Reshaping an antibody Fv against human beta2-glycoprotein I

The target, from beta2-glycoprotein I: TKASCKLPVKKATVVYQGERVKIQEKFKNGMLHGDKVSFFCKNKEKKCSYTEDAQCIDGTIEVPKCFKEHSSLAFWKTDASDVKPC

The starting Fv, with heavy and light chains each numbered sequentially: VH: EVQLVESGGGLVQPGGSLRLSCAASEFTIDEYDMSWVRQAPGKGLEWVSVIYDSGGTNYADSVKGRFTISRDSSKNTLYLQMNSLRAEDTAVYYCARQEKFVGAQYWGQGTLVTVSS VL: DIQMTQPPSPLFASVGDRVTITCRASQSIRNYLAWYQQKPGKAPKLLIYKASLLWSGVPSRFSGSGSETEFTLTISSLQPDDFATYYCQQLYEYPYTFGQGTKVEIK

Computed backbone of the complex, before any changes:
């Protein structure tokens, strides 16, 4: 039996299977093995955006890099300068 | 279920104006990017405009300066104000909920705008 | 603006055929490409996003591949419900342009 994961962050809006969800609501009881979410991230220096995936693998899930770089837990608000991918 | 219902289409003369509405249900419209996509009769899809969750906007060059996308959060409604209409603006206009890097996931059934003398 | 080109069109096919529809971008769009299906009188429906990911509720006979400038939508075994027009759209940068569409018609 593959272990489930605790959430990698307390609160965020992420993309799960192509739809925006609040991670703390969608995965209130944790994430199952194989569950994958995408975080919206910004590179403020280059004024571009990207995504970073987090996947539960048998009880382990890693915190996305963009969470550590002052990128908000997710970015829901963009302007024209932020829409282009890095 | 997510629903988008367009209204306000009709017949208008060249140079005229028309405002389209798109009523959204089951989600809060200003939490998502919203777009207008049009399709001339017998032709393909043409992206027209987007209003991002931030409130920022962008337009196709063919409509820039003539059309204005907006929203009213209290009515959960998206708008497209169309001014200086031309024959080439004749199309079915769809509103859609768009997701960054993904595309338009939910569409209305469209409203027809006919620009004719 | 990024131009999206969909040759060939129309495409004639029979039920059970493997159908391949192509889409070319005038510049790299990485994998930020969506595929839509549209039937007459109806709004388009999303099929594939990020070039290869299947949207919710879409049958597994649909698949997408490609990156950068060349993209392919494949229907592994055409069903009667699949006679429709298919559009690609780039989501790399505004204006988020569509291809001209490829109509799949009964042979």
């Amino acid at each position: 039996t593959k272990a489930s994961c605790k959430l990698p962050v307390k609160k965020a809006t992420v993309v799960y299977q192509g739809e925006r969800v609040k991670i703390q609501e969608k995965f209130k009881n944790g994430m199952l093995h194989g569950d994958k979410v995408s975080f919206f991230c910004k590179n403020k220096e280059k004024k571009c955006s990207y995504t970073e995936d987090a996947q539960c693998i048998d009880g382990t899930i890693e915190v996305p890099k963009c969470f550590k770089e002052h990128s908000s837990l997710a970015f829901w608000k963009t302007d024209a300068s932020d829409v282009k991918p890095c | 279920e997510v629903q988008l219902v367009e209204s306000g289409g009709g017949l208008v003369q060249p140079g005229g104006s028309l405002r389209l509405s798109c009523a959204a249900s089951e989600f809060t419209i200003d939490e998502y990017d919203m777009s207008w996509v049009r399709q001339a009769p017998g032709k393909g899809l043409e992206w027209v405009s987007v209003i991002y969750d931030s409130g920022g906007t962008n337009y196709a060059d063919s409509v820039k300066g003539r059309f204005t996308i907006s929203r009213d959060s209290s009515k959960n409604t998206l708008y497209l104000q169309m001014n200086s209409l031309r024959a080439e603006d004749t199309a079915v206009y769809y509103c859609a909920r768009q997701e960054k890097f993904v595309g338009a996931q939910y569409w209305g059934q469209g409203t027809l705008v006919t620009v004719s003398s | 603006d990024i131009q999206m080109t969909q040759p060939p069109s129309p495409l004639f096919a029979s039920v059970g055929d493997r159908v391949t529809i192509t889409c070319r971008a005038s510049q790299s769009i990485r994998n930020y490409l969506a595929w839509y299906q549209q039937k007459p009188g109806k709004a388009p429906k999303l099929l594939i996003y990020k070039a290869s990911l299947l949207w919710s509720g879409v049958p597994s006979r649909f698949s997408g591949s490609g990156s950068e400038t060349e993209f392919t939508l494949t229907i592994s075994s055409l069903q009667p419900d699949d006679f429709a027009t298919y559009y690609c759209q780039q989501l790399y940068e505004y204006p988020y342009t569509f291809g001209q569409g490829t109509k799949v018609e009964i042979k």

No experiments are involved, so all structures and binding effects here are computational predictions.

1. The first step is heavy R97Q, and the modelled interface deteriorates sharply against the starting design, our initial template. R97, at the base of CDR-H3, only grazes target E19. With glutamine there, the Fv cannot be placed reliably. So faint a contact hardly explains the drop, though the arginine may complement the nearby acid or support the loop.

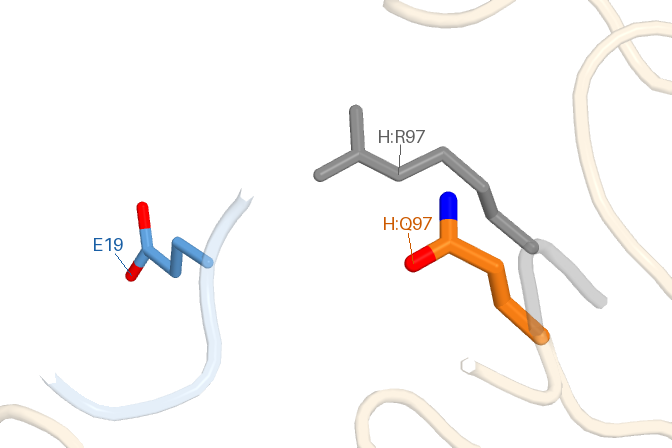
Heavy R97Q beside target E19, with the old side chain gray, the new one orange and target residues blue. Dashes in these pictures mark polar contacts in a single prediction; only those that persist from model to model count as bonds in the text.

2. Light Y49P ranks far lower than the template. This framework tyrosine rests against target G18 and hydrogen-bonds to its backbone, whereas the proline variant has no dependable binding position. Glycine leaves the target backbone exposed, which probably suits a flat ring with a hydroxyl. Proline offers neither.

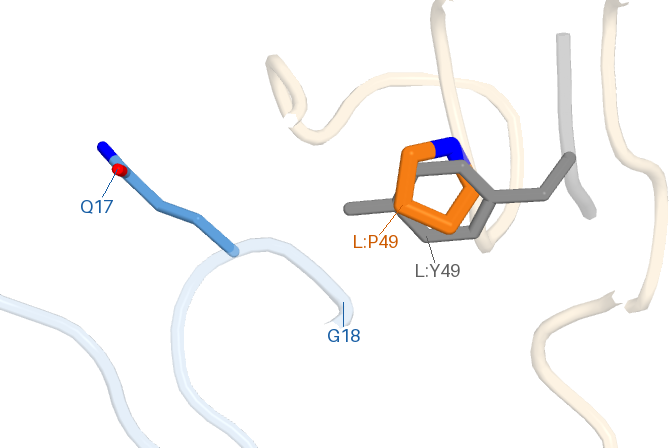
Light Y49P with target Q17 and G18.

3. With heavy Y32F+F101I+Y106F and light R30K, the modelled interface deteriorates badly. In the template, heavy Y32 lies against target R20, and heavy F101 in CDR-H3 covers target F40, S49, T51 and P85. Heavy Y106 hydrogen-bonds to target E19, and light R30 to the backbone of target C86. The replacements remove hydroxyls and an aromatic ring and shorten a basic side chain. The resulting placement is uncertain, and no single change can be blamed.

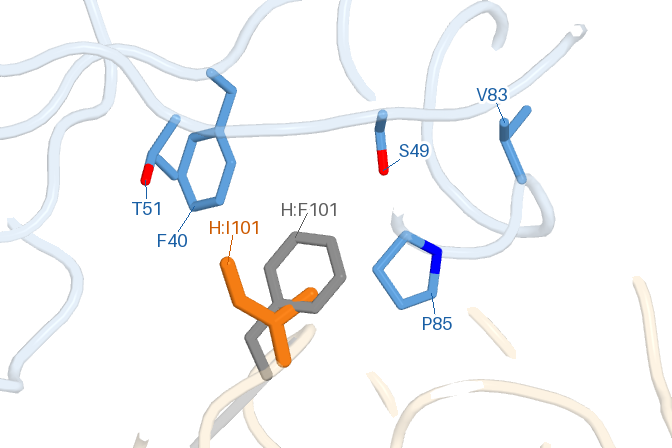
Heavy F101I among target F40, S49, T51, V83 and P85.

4. Light Y49A also ranks much lower. Alanine can supply neither the tyrosine's cover over target G18 nor its hydrogen bond, and no trustworthy complex emerges. Since alanine is easy on a backbone, this result and step 2 together suggest that losing the tyrosine is the problem, beyond any strain from proline.

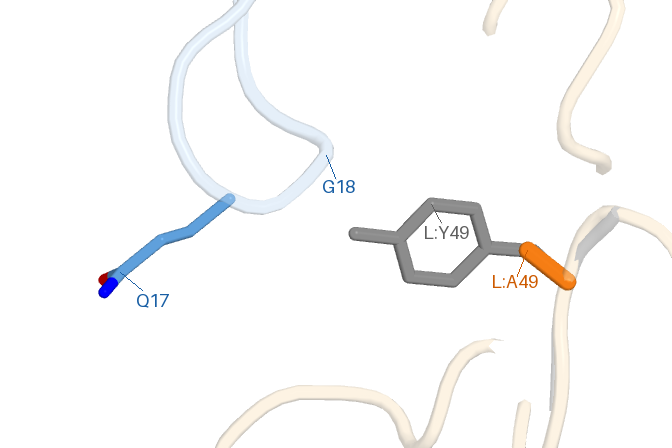
Light Y49A laid onto the template's pose, near target Q17 and G18.

5. Next come heavy D33S+F101L+Q105I and light Y96M, and the design falls far down the ranking. Heavy D33 and light Y96 only brush target R20 and V83, respectively. The clearer sacrifices are the heavy F101 ring and the hydrogen bond from heavy Q105 to the target G18 backbone, which isoleucine's side chain cannot make. Either could contribute, but the variant's position is too uncertain to say.

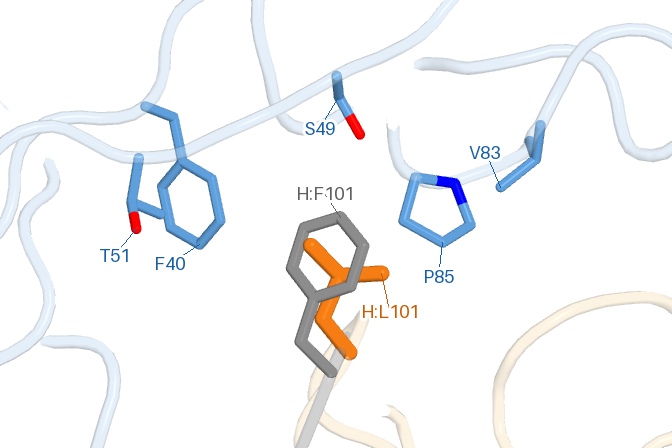
Heavy F101L among target F40, S49, T51, V83 and P85.

6. Light R30F leaves the ranking essentially unchanged, and the template is kept. The CDR-L1 arginine hydrogen-bonds to the backbone of C86, the last residue of the target sequence, while phenylalanine makes no lasting contact. That bond appears dispensable, perhaps because water competes well for it at the rim of the site.

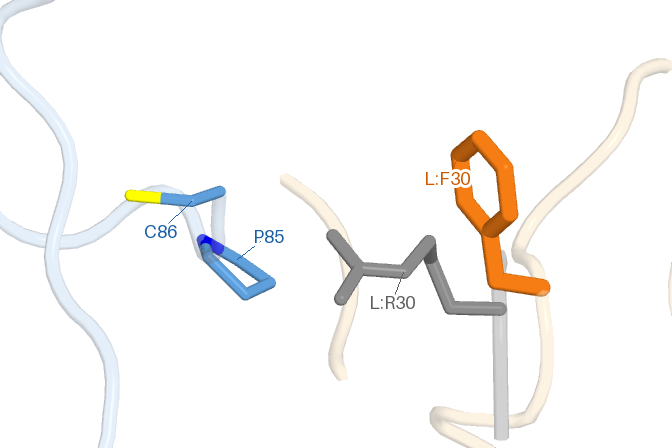
Light R30F near target P85 and C86.

7. The modelled interface deteriorates steeply with heavy Y32K+F101L, and the binding geometry becomes unreliable. Lysine puts a positive charge where the CDR-H1 tyrosine meets the positive target R20. Leucine keeps position 101 hydrophobic but lacks the flat face that lies over target F40 and P85. Both are plausible costs, and this step cannot separate them.

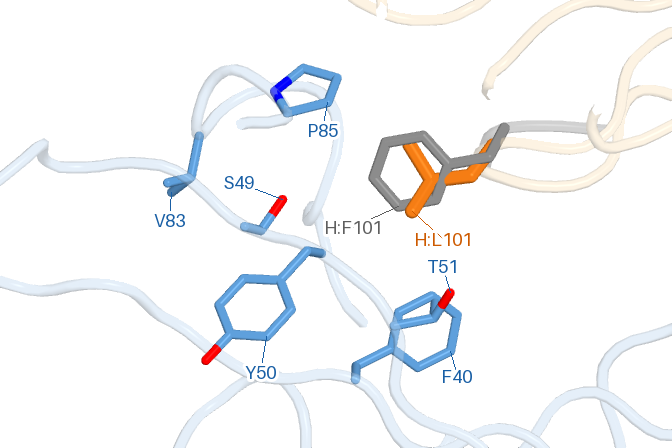
Heavy F101L with target F40, S49, Y50, T51, V83 and P85.

8. Heavy Y52L+D53E ranks higher and becomes the template. In CDR-H2, leucine keeps the tyrosine's contact with target V83 and adds target A80, small nonpolar partners that suit an aliphatic side chain. Glutamate preserves the salt bridge to target R20 but gives up the aspartate's contacts with target K77 and T78. Heavy S54 also stops leaning on T78, while heavy D33 gains a salt bridge to R20. Better charge pairing may outweigh those losses, though the credit belongs to the two replacements jointly.

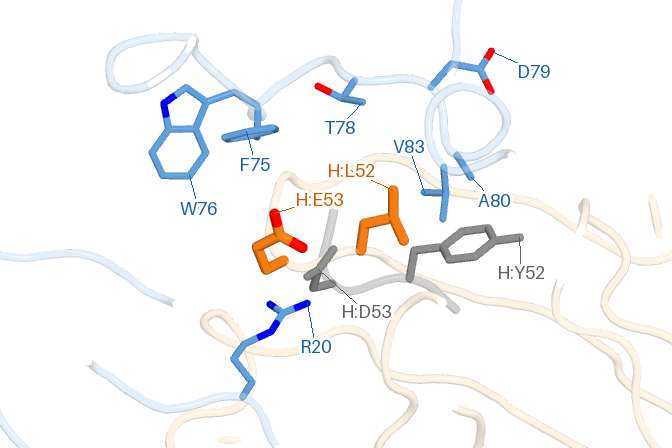
Heavy D53E and Y52L with target R20, W76, T78, A80 and V83.

9. Heavy R97K ranks far below the new template. Here R97 forms a salt bridge with target E19, which lysine scarcely reaches, and a contact gained between heavy F101 and target F40 does not compensate. Since both glutamine and lysine fare poorly, the position seems to need arginine's reach and broad guanidinium group, beyond just a positive charge.

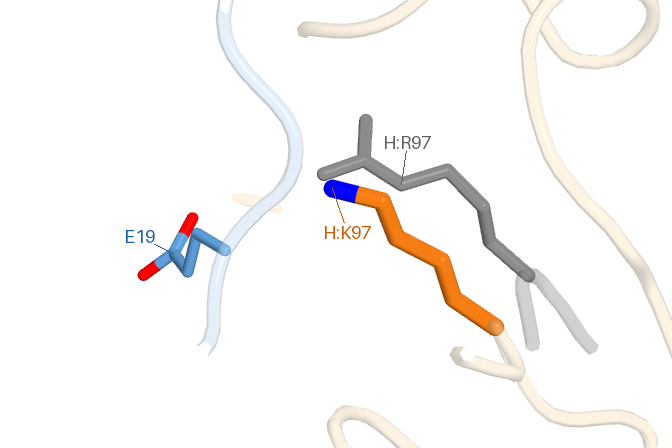
Heavy R97K beside target E19.

10. With heavy K100W, the modelled interface deteriorates markedly. The CDR-H3 lysine touches target F40 and sits uncomfortably close to the like-charged target R20. Tryptophan removes that repulsion and touches target F40 and S49. Heavy F101 also gains contact with F40, and light K50 a hydrogen bond to target T51. These apparently favorable contacts do not explain the result, though the large, rigid ring may be hard to accommodate.

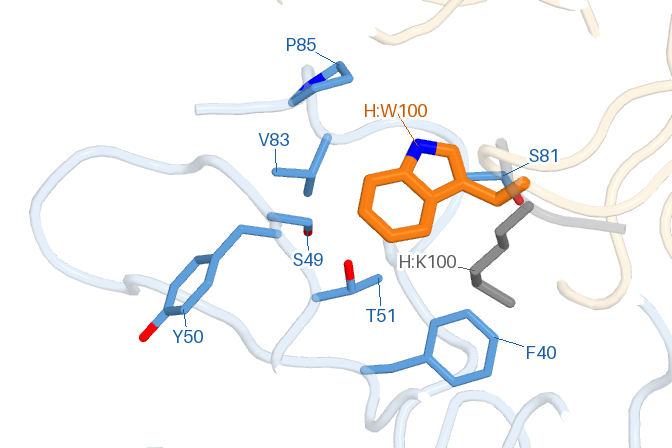
Heavy K100W among target F40, S49, Y50, T51, S81, V83 and P85.

11. Heavy R97K+E99L lands far lower in the ranking. The template's CDR-H3 has a matched arrangement of charges: R97 pairs with target E19, and E99 lies along target R20 and pairs with it. Leucine cannot form a salt bridge, and the variant finds no convincing placement. R97K is already costly alone, so the share due to E99L is unknown.

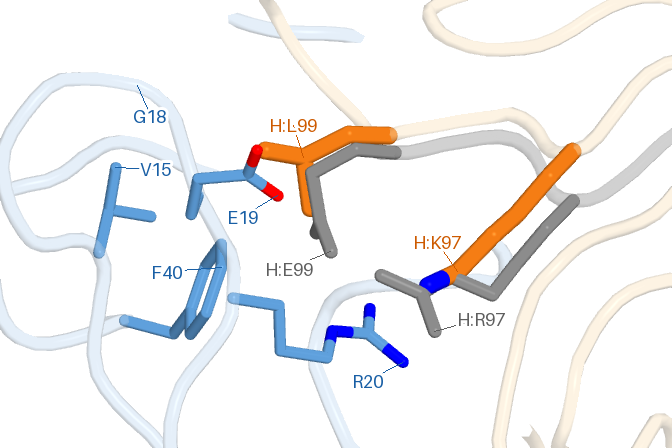
Heavy E99L and R97K with target V15, G18, E19, R20 and F40.

12. For heavy R97K+E99N+Y106F with light Y49S, the modelled interface again deteriorates severely. Asparagine has no charge to offer target R20, and phenylalanine lacks the hydroxyl that bonds to target E19. Serine is too small to cover target G18 as light Y49 does. Together with R97K, these changes strip partners from consecutive target residues, which probably explains why the complex is so poorly defined.

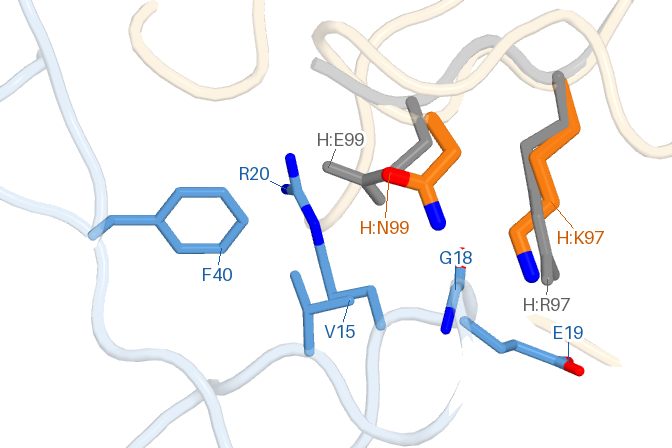
Heavy E99N and R97K laid onto the template's pose, with target V15, G18, E19, R20 and F40.

13. Heavy S54N+G55Y+N58F+E99Y ranks much lower. The CDR-H2 positions contribute little direct contact: S54 skims target W76, K77 and T78, N58 skims target A80, and G55 has no consistent partner. Larger side chains there might crowd or reshape the loop, while E99Y removes the acid that pairs with target R20. With no reliable geometry for the variant, the cause stays open.

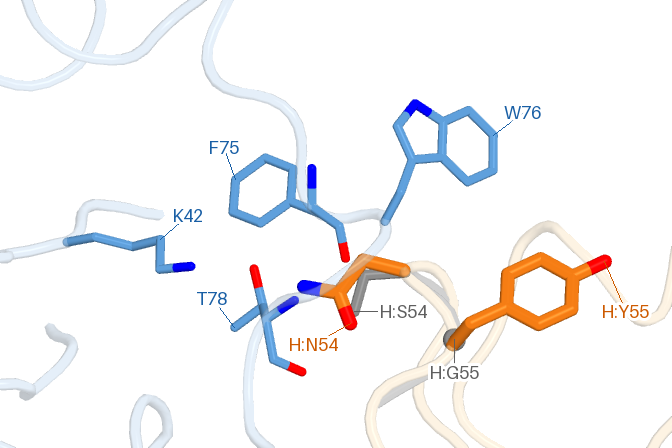
Heavy S54N and G55Y laid onto the template's pose, near target K42, F75, W76 and T78.

14. A large fall in rank follows heavy L52A+R97Y. Alanine shortens the side chain that meets target A80 and V83, and tyrosine cannot recreate the salt bridge to target E19. The Fv's position becomes doubtful. Given the other results at heavy 97, losing arginine could be enough, so this says little about L52 itself.

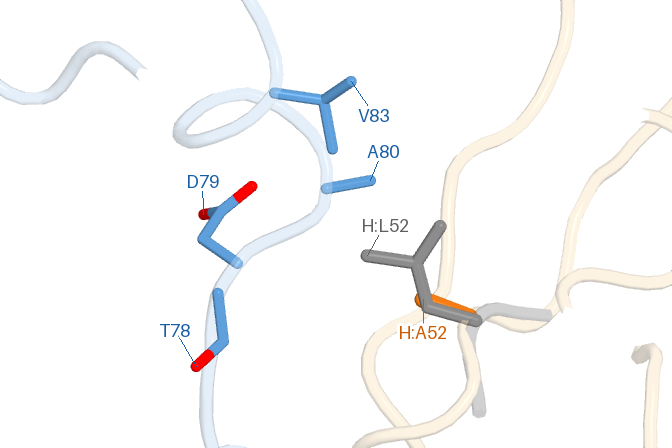
Heavy L52A laid onto the template's pose, near target T78, D79, A80 and V83.

15. Light W55F improves the modelled interface and is carried forward. The CDR-L2 tryptophan touches target G18, while the smaller phenylalanine touches both G18 and E19, and the Fv shifts on the target. Heavy V102 now meets target G18, heavy F101 meets target F40, and heavy S54 hydrogen-bonds to target D82. In exchange, heavy E31 and D33 lose their salt bridges to target K22 and R20, respectively, and heavy L52 leaves target A80. The smaller ring may allow a better overall seating, so the benefit need not be local.

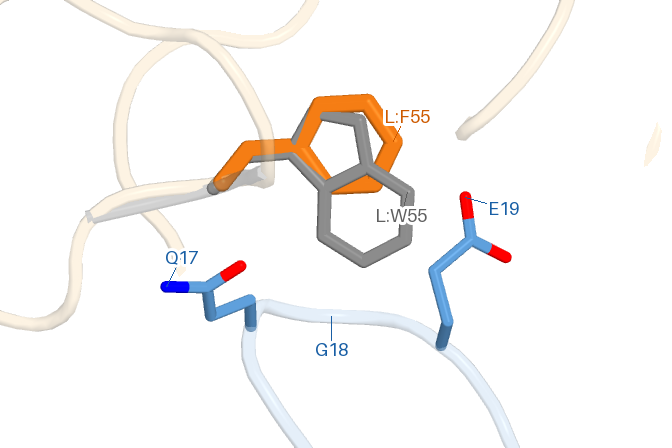
Light W55F with target Q17, G18 and E19, the previous binder laid onto the new pose.

16. Heavy K100L+A104L with light S56G+E93D ranks higher, giving a new template. Heavy K100, which by now touches target S81 and hydrogen-bonds to its backbone, gives way to a leucine resting against target F40. Light G56 keeps serine's backbone-to-backbone hydrogen bond with target Q17. Heavy 104 and light 93 make no persistent target contact before or after, and heavy Q105 loses a hydrogen bond to target E19. Leucine plausibly offers F40 a nonpolar partner without tryptophan's bulk, but its effect is not isolated.

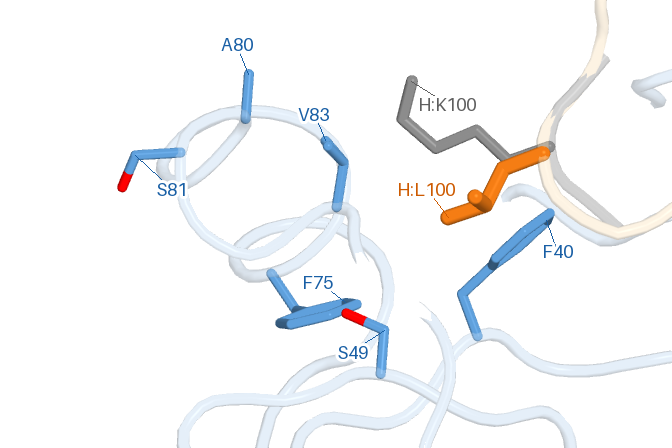
Heavy K100L among target F40, S49, F75, A80, S81 and V83.

17. With heavy Y32Q+F101L and light K50Y+F55Q, the modelled interface deteriorates greatly. Aromatic rings disappear from heavy 32 beside target R20, from heavy 101 over the patch between target F40 and P85, and from light 55 against target G18 and E19. Light K50 hydrogen-bonds to target S38 and T51 and forms a salt bridge with target D53, a charge pairing tyrosine cannot supply. No credible placement results, and the losses cannot be weighed individually.

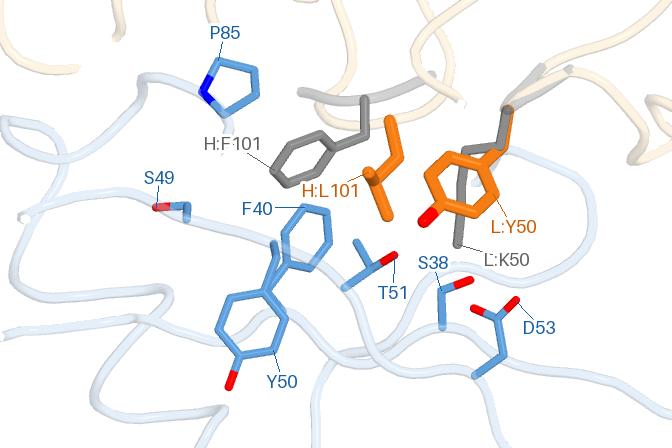
Heavy F101L and light K50Y laid onto the template's pose, with target S38, F40, T51, D53 and P85.

The best design overall is the template from step 16, carrying heavy Y52L+D53E+K100L+A104L and light W55F+S56G+E93D. It ranks far higher than the start, and its interface is predicted with confidence.

Its sequence: VH: EVQLVESGGGLVQPGGSLRLSCAASEFTIDEYDMSWVRQAPGKGLEWVSVILESGGTNYADSVKGRFTISRDSSKNTLYLQMNSLRAEDTAVYYCARQELFVGLQYWGQGTLVTVSS VL: DIQMTQPPSPLFASVGDRVTITCRASQSIRNYLAWYQQKPGKAPKLLIYKASLLFGGVPSRFSGSGSETEFTLTISSLQPDDFATYYCQQLYDYPYTFGQGTKVEIK

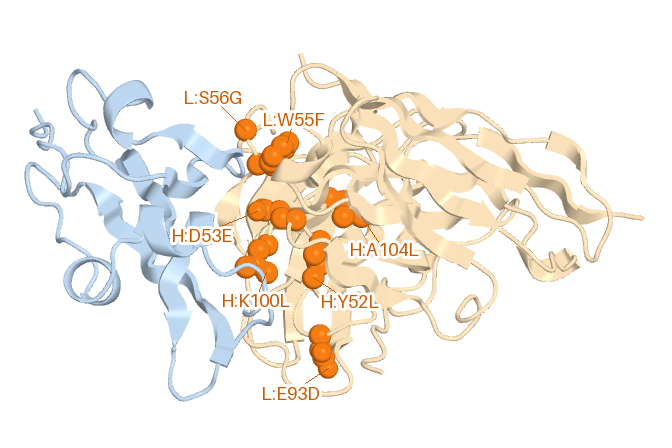
The whole final complex, with the target pale blue, the binder pale orange and side chains that differ from the start as orange spheres.

The predictions favor a binder that closely matches the target stretch from Q17 to R20. Around G18, that means flat rings: tyrosine at light 49, whose hydroxyl can bond to exposed backbone, and phenylalanine in preference to tryptophan at light 55. Target E19 is best served by arginine at heavy 97, accompanied by the hydroxyl of heavy Y106. Target R20 is met by acids at heavy 53 and 99 and the ring of heavy Y32, although these positions are only ever changed in combination.

On the patch formed by target F40, S49, Y50, T51 and P85, the favored design places heavy F101, with heavy L100 beside F40 and light Y32 and Y92 against P85. Light K50 supplies the charge and hydrogen bonds for target S38, T51 and D53. Every variant lacking heavy F101 ranks far lower, but each carries other replacements too.

The predictions argue against replacing heavy R97, even with lysine, against trading light Y49 for a small residue, and against tryptophan at heavy 100. Light 30, at the rim, looks more forgiving. Extra contacts alone do not promise stronger predicted binding; this target appears to favor side chains of fitting size and charge around G18, E19, R20 and F40.